Substitutions in a minibinder against heme oxygenase

The target was heme oxygenase from Alphaproteobacteria: MISEAHRRLRDATRADHDRLEHRVDILRRIAEPQARRRLVEGFYGLHRDAETAMAPWLADLPDLDFAARRRSAVLAGDLAAADGRAPDVEPVELAGRPEALGLMYVLEGSTLGGQVIRREAARTGVTMTGLGFLDPYGAETGPRWRAFLAVVDAWAAGEDDIVSLIAGARRGFALAEARLCGVPAVG

The starting design was a 65-residue minibinder: MDLEEIYKLMEEQYGKDPREEVDLSDYDDETLEELENHLRSGKLDLDKVSDSVNEIFYNYFKRFF

Here is the predicted structure of the unmutated complex.
């Protein structure tokens, strides 16, 4: 069953999610080498800086397995394959564990769509160079997602925790939009 | 074929209501049986499903985040 924390998180971030989805346009951007390189550069910076900020709060959290969920190492390989450059570090600050879990919710949620995007890219003849980050878990994507949600339920269940969780997720969508799409467009 | 059971299984696995994104009544029984079996496996392995089942997941997950 869907937990109270997950339900509130999903409902509170729906608009943020829709806006990011509309702007990010992954399938179009991966079809052209220069656009792909810039996308991979953005994803690398996003994950590197977010993971650095999350690590103090999440690295030793039981049953999360934070180390195995880090995408920055996969993205470093993708960046090299795309001949990209690592962007400057832009530090991210988090106030606590529930906020860090909220940020991670955004990053982990993106793994559900990655297999779909990867298969669609292959079907249309797009080279897969630099796209390892799309599908970090393969067939284990579902189990990994459900395990993450169980951690959220265990560690962010009270009202104050859920409020912080939502704040973290909203920051995660805003961070992703900034790093992948640039400054918000006028109007 | 019980479409409500399949919708429920999708929401339980992935936490979002599939009815907003897909209409399972558009698909034949063979496709729906394949989808149900895949969902009950607990895995997500789109390299091993038919194009029709992949289309269902594409529409369900087309939001990257």
């Amino acid at each position: 069953m869907i937990s109270e924390a997950h339900r509130r998180l999903r409902d509170a971030t729906r608009a943020d999610h829709d806006r990011l989805e509309h702007r990010v346009d992954i399938l179009r951007r991966i079809a052209e080498p220069q656009a792909r390189r810039r996308l991979v550069e953005g994803f690398y910076g996003l994950h590197r800086d977010a993971e650095t900020a999350m690590a103090p709060w999440l690295a030793d959290l039981p049953d999360l397995d934070f180390a195995a969920r880090r995408r920055s190492a996969v993205l470093a390989g993708d960046l090299a394959a795309a001949d990209g450059r690592a962007p400057d570090v832009e530090p991210v600050e988090l106030a606590g564990r529930p906020e860090a879990l909220g940020l991670m919710y955004v990053l982990e949620g993106s793994t559900l769509g990655g297999q779909v995007i990867r298969r669609e890219a292959a079907r249309t003849g797009v080279t897969m160079t630099g796209l390892g980050f799309l599908d970090p878990y393969g067939a284990e994507t579902g189990p990994r997602w459900r395990a993450f949600l169980a951690v959220v339920d265990a560690w962010a269940a009270g009202e104050d925790d859920i409020v912080s969780l939502i704040a973290g997720a909203r920051r995660g969508f805003a961070l992703a939009e900034a790093r992948l799409c640039g400054v918000p467009a006028v109007g | 074929m019980d479409l409500e059971e399949i919708y429920k299984l999708m929401e339980e696995q992935y936490g979002k209501d599939p009815r907003e994104e897909v209409d399972l009544s558009d698909y034949d029984d063979e496709t729906l049986e394949e989808l149900e079996n895949h969902l009950r496996s607990g895995k997500l392995d789109l390299d091993k499903v038919s194009d029709s089942v992949n289309e269902i997941f594409y529409n369900y997950f087309k939001r990257f985040f």

All structures and outcomes below were computed, and remain plausible predictions that no experiment has checked.

When L46K/F61A/R63Y was introduced into the starting binder, predicted binding declined. Binder L46 and F61 had both rested against target V116, and binder R63 had formed a salt bridge with target D18. The variant could not be placed reliably on the target, so its contacts were unknown. Losing hydrophobic bulk or the charge pair may have hurt, but no single substitution could be blamed. The starting design remained the incumbent.

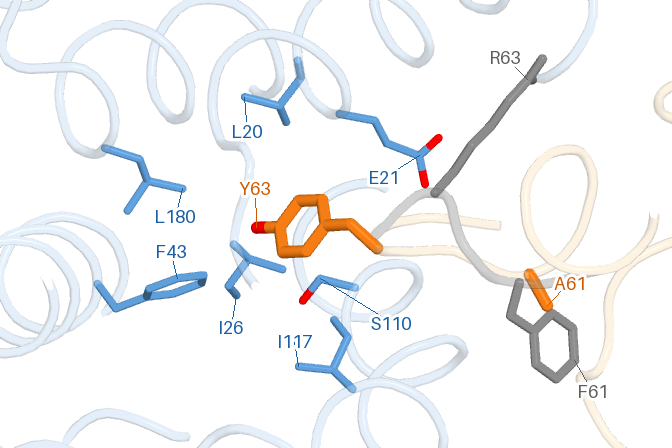
R63Y and F61A near target E21, I26 and I117, with old side chains in gray, new ones in orange and target residues in blue. Throughout, dashed lines are the polar contacts of just the one model drawn; only those that persist from model to model count as bonds in the text.

The binder with Y58M was predicted to be comparable to the incumbent. In the binder's third helix, tyrosine had lain against target L27, V116 and E120, whereas methionine reached only V116. A flexible hydrophobic side chain apparently sufficed, but it offered no advantage, and Y58 stayed.

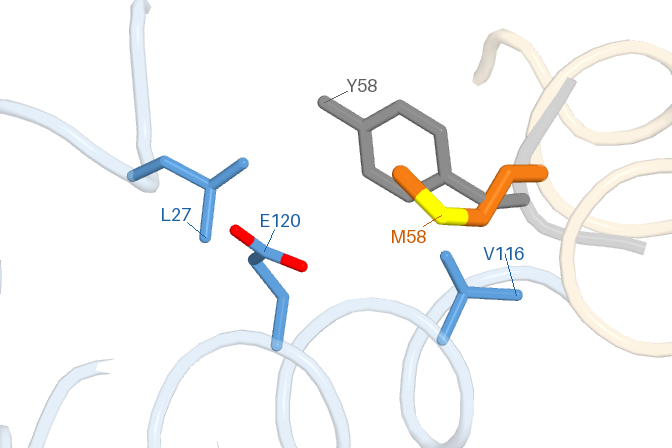
Y58M with target L27, V116 and E120.

For V49T, the predicted effect on binding was neutral. This loop valine had hydrogen bonded to target R119 through its backbone, while the similarly shaped threonine only grazed that arginine. The bond therefore seemed dispensable, and the incumbent was unchanged.

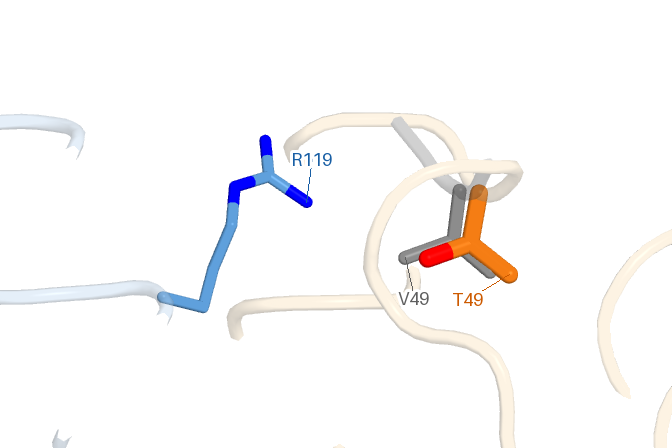
V49T beside target R119.

According to the prediction, F65M made the binder far better at holding the target. The terminal phenylalanine had contacted target L20, F43, V106, S110 and L180. Methionine kept the backbone hydrogen bond to target H17 and settled against H17, L20 and S110. Next door, binder F64 traded target I26 and F43 for L112, W145 and a backbone bond to H17. The slimmer, flexible side chain may have let the tail seat more comfortably. This variant became the incumbent.

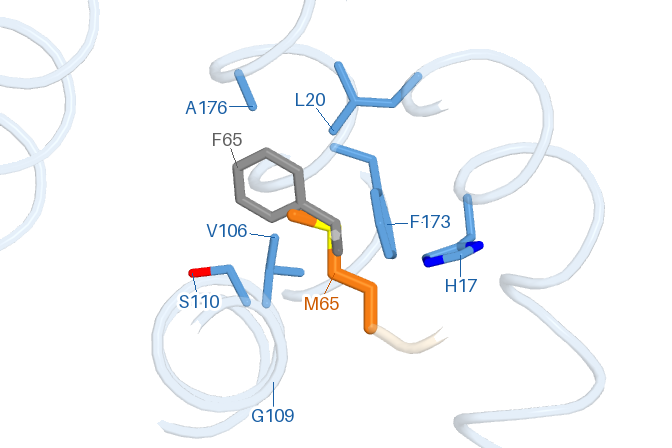
F65M among target H17, L20, V106 and S110.

In the K16F/N54Y/F64D variant, the modelled interaction was greatly weakened, and the set was discarded. Binder F16 leaned on target R10, which lysine had hardly reached, and Y54, in the third helix, kept its contact with target R119 while adding a hydrogen bond to E120. In the tail, however, D64 lost the ring's contacts with target L112 and W145 and merely brushed H17. Placing a carboxylate where a ring had met hydrophobic surface was a plausible cause.

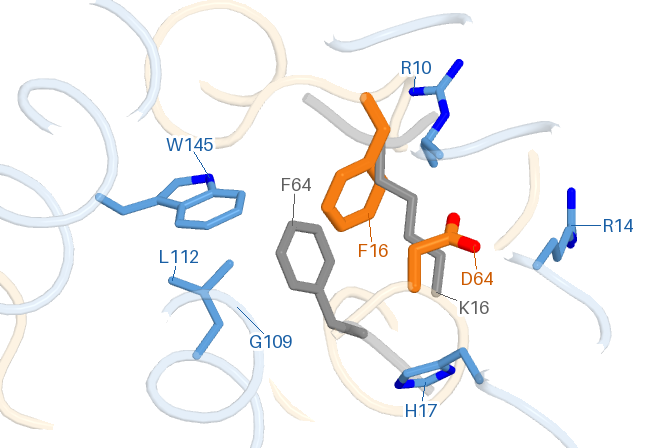
F64D and K16F with target R10, H17, L112 and W145.

When E5K/Y58V/M65F was introduced, predicted binding fell sharply, so the incumbent stood. Binder position 5, in the first helix, made no lasting contact with either side chain. V58 still met target V116 and E120 but no longer reached L27. Restoring F65 brought back contacts with target V106 and L180, while binder F64 left L112 and W145. Reversal of the earlier tail rearrangement probably contributed, though the other substitutions may have too.

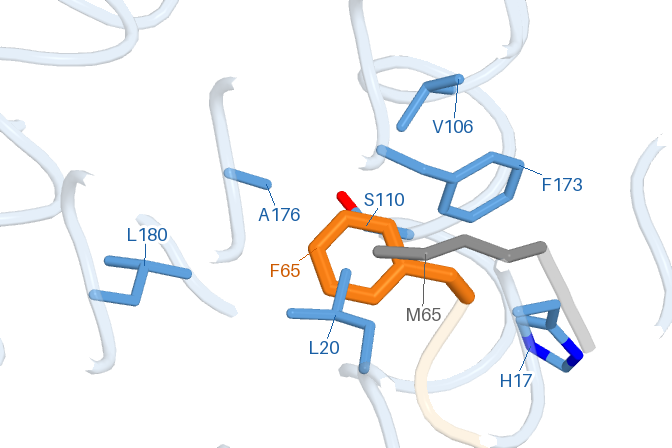
M65F among target H17, L20, V106, S110 and L180.

The binder with K16F alone was predicted to be far stronger than the incumbent, and replaced it. In the loop after the first helix, lysine had only skimmed target R10, while phenylalanine lay against both R10 and W145. An aromatic ring can pair with arginine and tryptophan alike, and removing a positive charge near R10 may also have helped. Binder F64 gave up target L112 and W145 and now rested on H17. The result pointed to N54Y or F64D as the liability in the earlier combination.

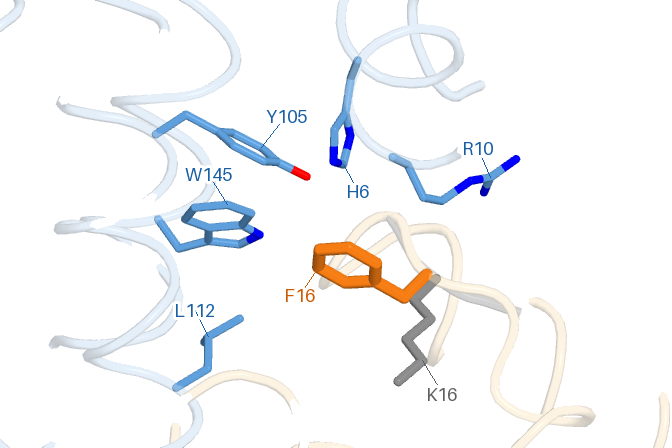
K16F with target H6, R10 and W145.

For Q13E/L44D/D51E, the computed binding outlook was strongly negative, and none was kept. In the first helix, E13 replaced hydrogen bonds to target R146 with a salt bridge. In the central loop, D44 hydrogen bonded to target Q115 and G142 but lacked leucine's packing against Q115. In the third helix, the longer E51 lost the salt bridge to target R119. The new polar contacts may not have repaid the cost of stripping water from charged groups, although the effects could not be separated.

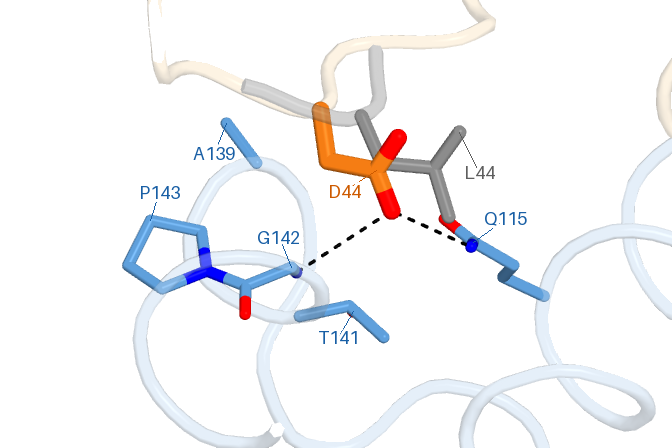
L44D with target Q115, A139, T141 and G142.

According to the prediction, E20Q/K43L/K62Y improved the binder's hold, and all three loop substitutions were carried forward. Q20 hydrogen bonded to target R14 in place of a salt bridge. L43 gave up lysine's salt bridge with target E140 and lay against P143, a natural partner for a nonpolar side chain. Y62 rested on target E21, which lysine had scarcely touched. The credit belonged to the set, which showed that a design could shed salt bridges and still advance.

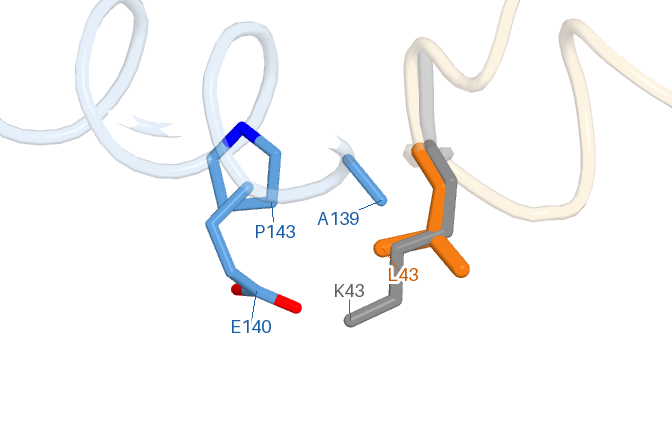
K43L beside target A139, E140 and P143.

When E21Q was introduced into the new incumbent, predicted binding declined. The binder's loop glutamate had formed a salt bridge with target R14, and glutamine made no persistent contact. With binder position 20 already neutral, this charge was probably worth having, and it was retained.

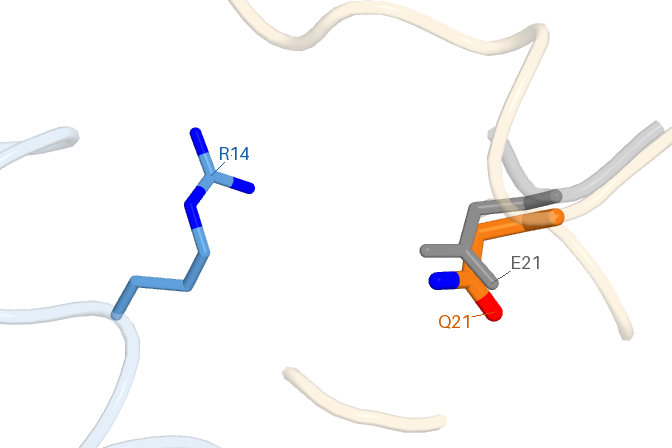
Binder E21Q near target R14.

The binder with E12Y was predicted to be much weaker and was set aside. At this position in the first helix, both glutamate and tyrosine only grazed target M1. Elsewhere, binder D47 lost its salt bridge with target R119, but the local contacts did not explain so large a decline.

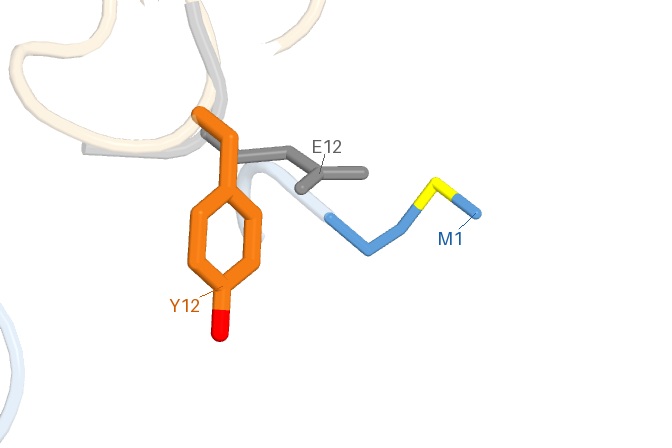
E12Y near target M1.

For G15F, the computed outlook was negative. Just past the first helix, glycine had offered a backbone hydrogen bond to target R10. Phenylalanine kept it and added contacts with target I2, H6, R10, Y105, W145 and L149, while the bridge from binder D47 to target R119 disappeared. Glycine permits backbone angles that other residues find costly, so strain may have outweighed the extra packing. G15 stayed.

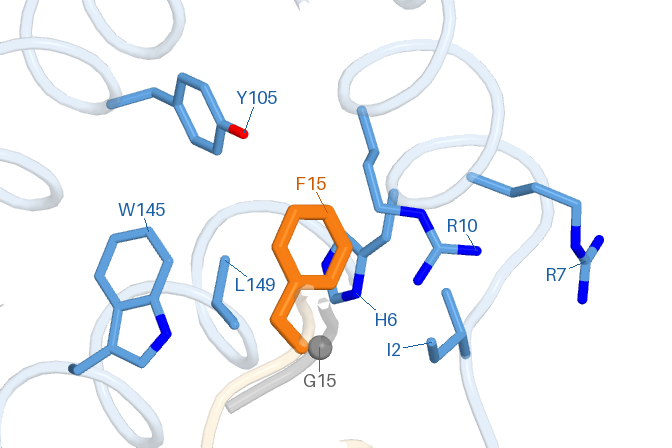
G15F among target I2, H6, R10, Y105, W145 and L149.

According to the prediction, F61Q left the binder far worse at holding the target, and it was rejected. From the third helix, phenylalanine had covered target L112 and V116, whereas glutamine hardly reached L112. Central loop contacts with target Q115 and R119 also shifted. A polar amide was presumably a poor cover for this hydrophobic patch.

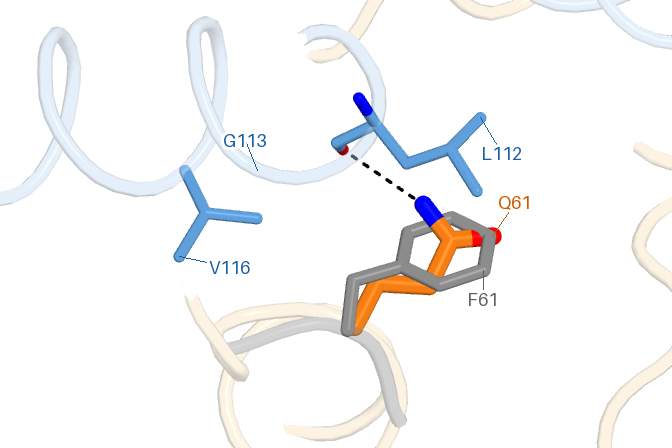
F61Q with target L112, G113 and V116.

In the F64H variant, the modelled interaction was weakened. Phenylalanine had rested against target H17, but histidine made only glancing contact, and neighboring binder M65 lost target I26. The smaller, more polar ring seemed to support the tail less well, consistent with the suspicion about F64D. F64 was kept.

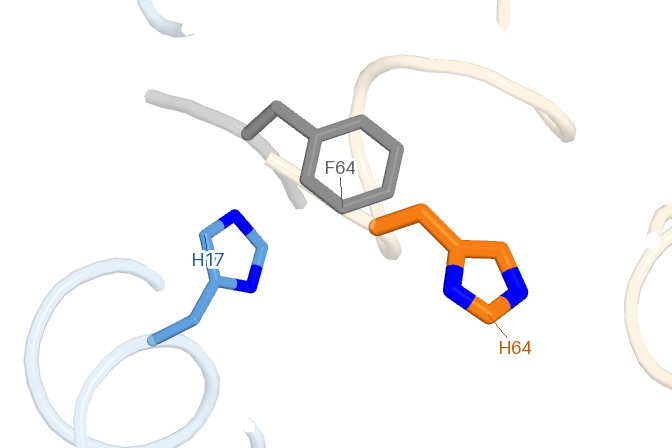
F64H near target H17, with the old binder superimposed on the new pose.

When M65F was introduced alone, predicted binding held steady, and the incumbent kept methionine. By now M65 lay against target I26, F43, S110, G113 and I117, while phenylalanine met V24, I26 and G113. Methionine's large early advantage thus appeared to depend on context: with the tail seated differently, either hydrophobic residue served.

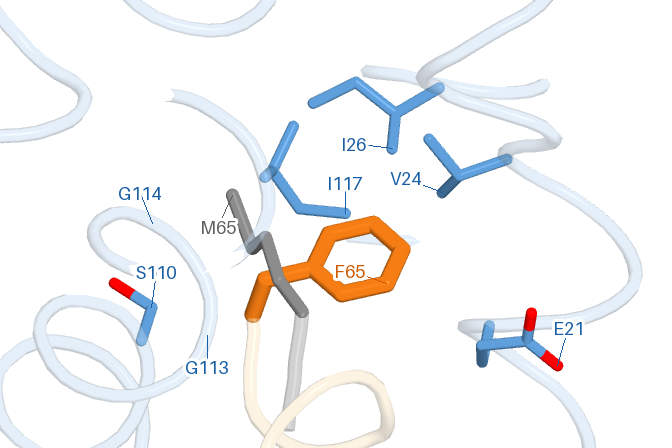
M65F among target V24, I26, S110, G113 and I117.

The binder with F61W was expected to be far weaker than the incumbent and was dropped. Tryptophan touched target L112 and V116 just as phenylalanine had, but binder Y58 lost target L27, and binder L46 and D47 lost their packing and salt bridge, respectively, with target R119. The larger ring may have displaced its surroundings. Together with F61Q, this suggested a site selective for both size and hydrophobicity.

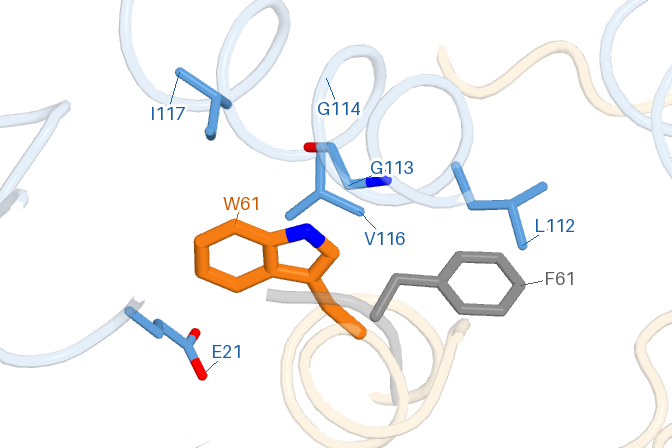
F61W with target L112, G113, V116 and I117.

For L44Y, the predicted outlook was strongly negative, so leucine stayed. Tyrosine preserved leucine's contacts with target Q115, A139 and T141 and also reached L112, hydrogen bonding to its backbone. However, binder Q13 lost its backbone bond to target R146, and binder L46 and D47 again lost contacts with target R119. Accommodating the longer side chain may have disturbed the wider fit.

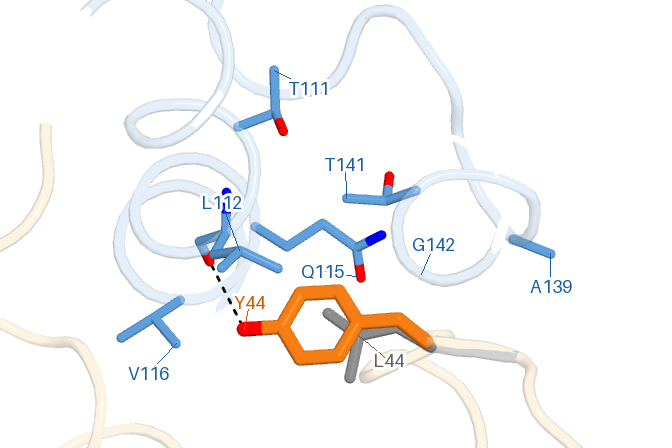
L44Y among target L112, Q115, A139 and T141.

According to the prediction, Y14F greatly loosened the binder's hold, and it was not adopted. In the first helix, phenylalanine kept tyrosine's contact with target L112 and backbone bond to W145, and added packing against W145. The missing hydroxyl had no identified target partner, leaving the decline unexplained locally. Binder Q13 lost its backbone bond to target R146, and binder D47 its bridge to target R119, though that bridge vanished in so many different variants that its loss may have been only a symptom.

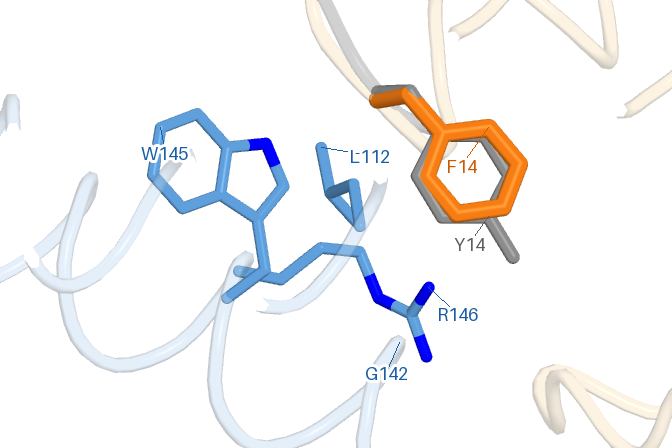
Y14F with target L112, G142, W145 and R146.

The best design carried K16F/E20Q/K43L/K62Y/F65M, had a confidently modelled interface, and was predicted to bind far better than the start: MDLEEIYKLMEEQYGFDPRQEVDLSDYDDETLEELENHLRSGLLDLDKVSDSVNEIFYNYFYRFM

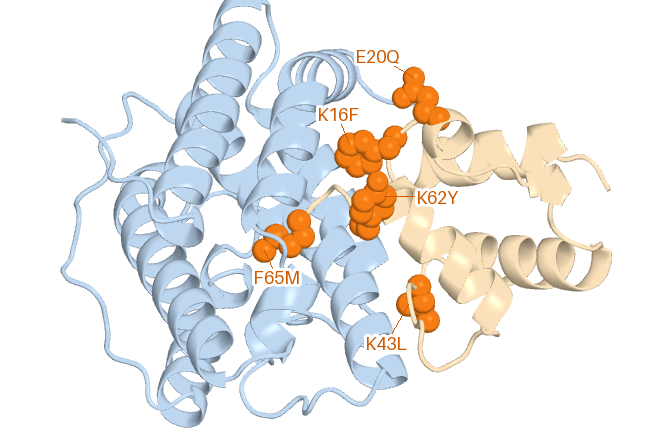
The final complex, with the target in pale blue, the binder in pale orange and side chains that differ from the start as orange spheres.

Overall, the predictions favored hydrophobic side chains of closely matched size. These were phenylalanine at binder position 16 against target R10 and W145, phenylalanine at 61 over target L112 and V116, and leucine at 44 against target Q115 and T141. In the tail, they favored phenylalanine at 64 beside target H17 and methionine at 65, although phenylalanine matched it in the final setting. They also supported keeping binder Y14, G15 and, for unclear reasons, E12, with an acid at 21 facing target R14. Binder Q20, L43 and Y62 were favored as a group, while V49T and Y58M were tolerated in the starting design. The predictions argued against polar replacements at the hydrophobic positions and against extra bulk at 15, 44 or 61, even where it added contacts.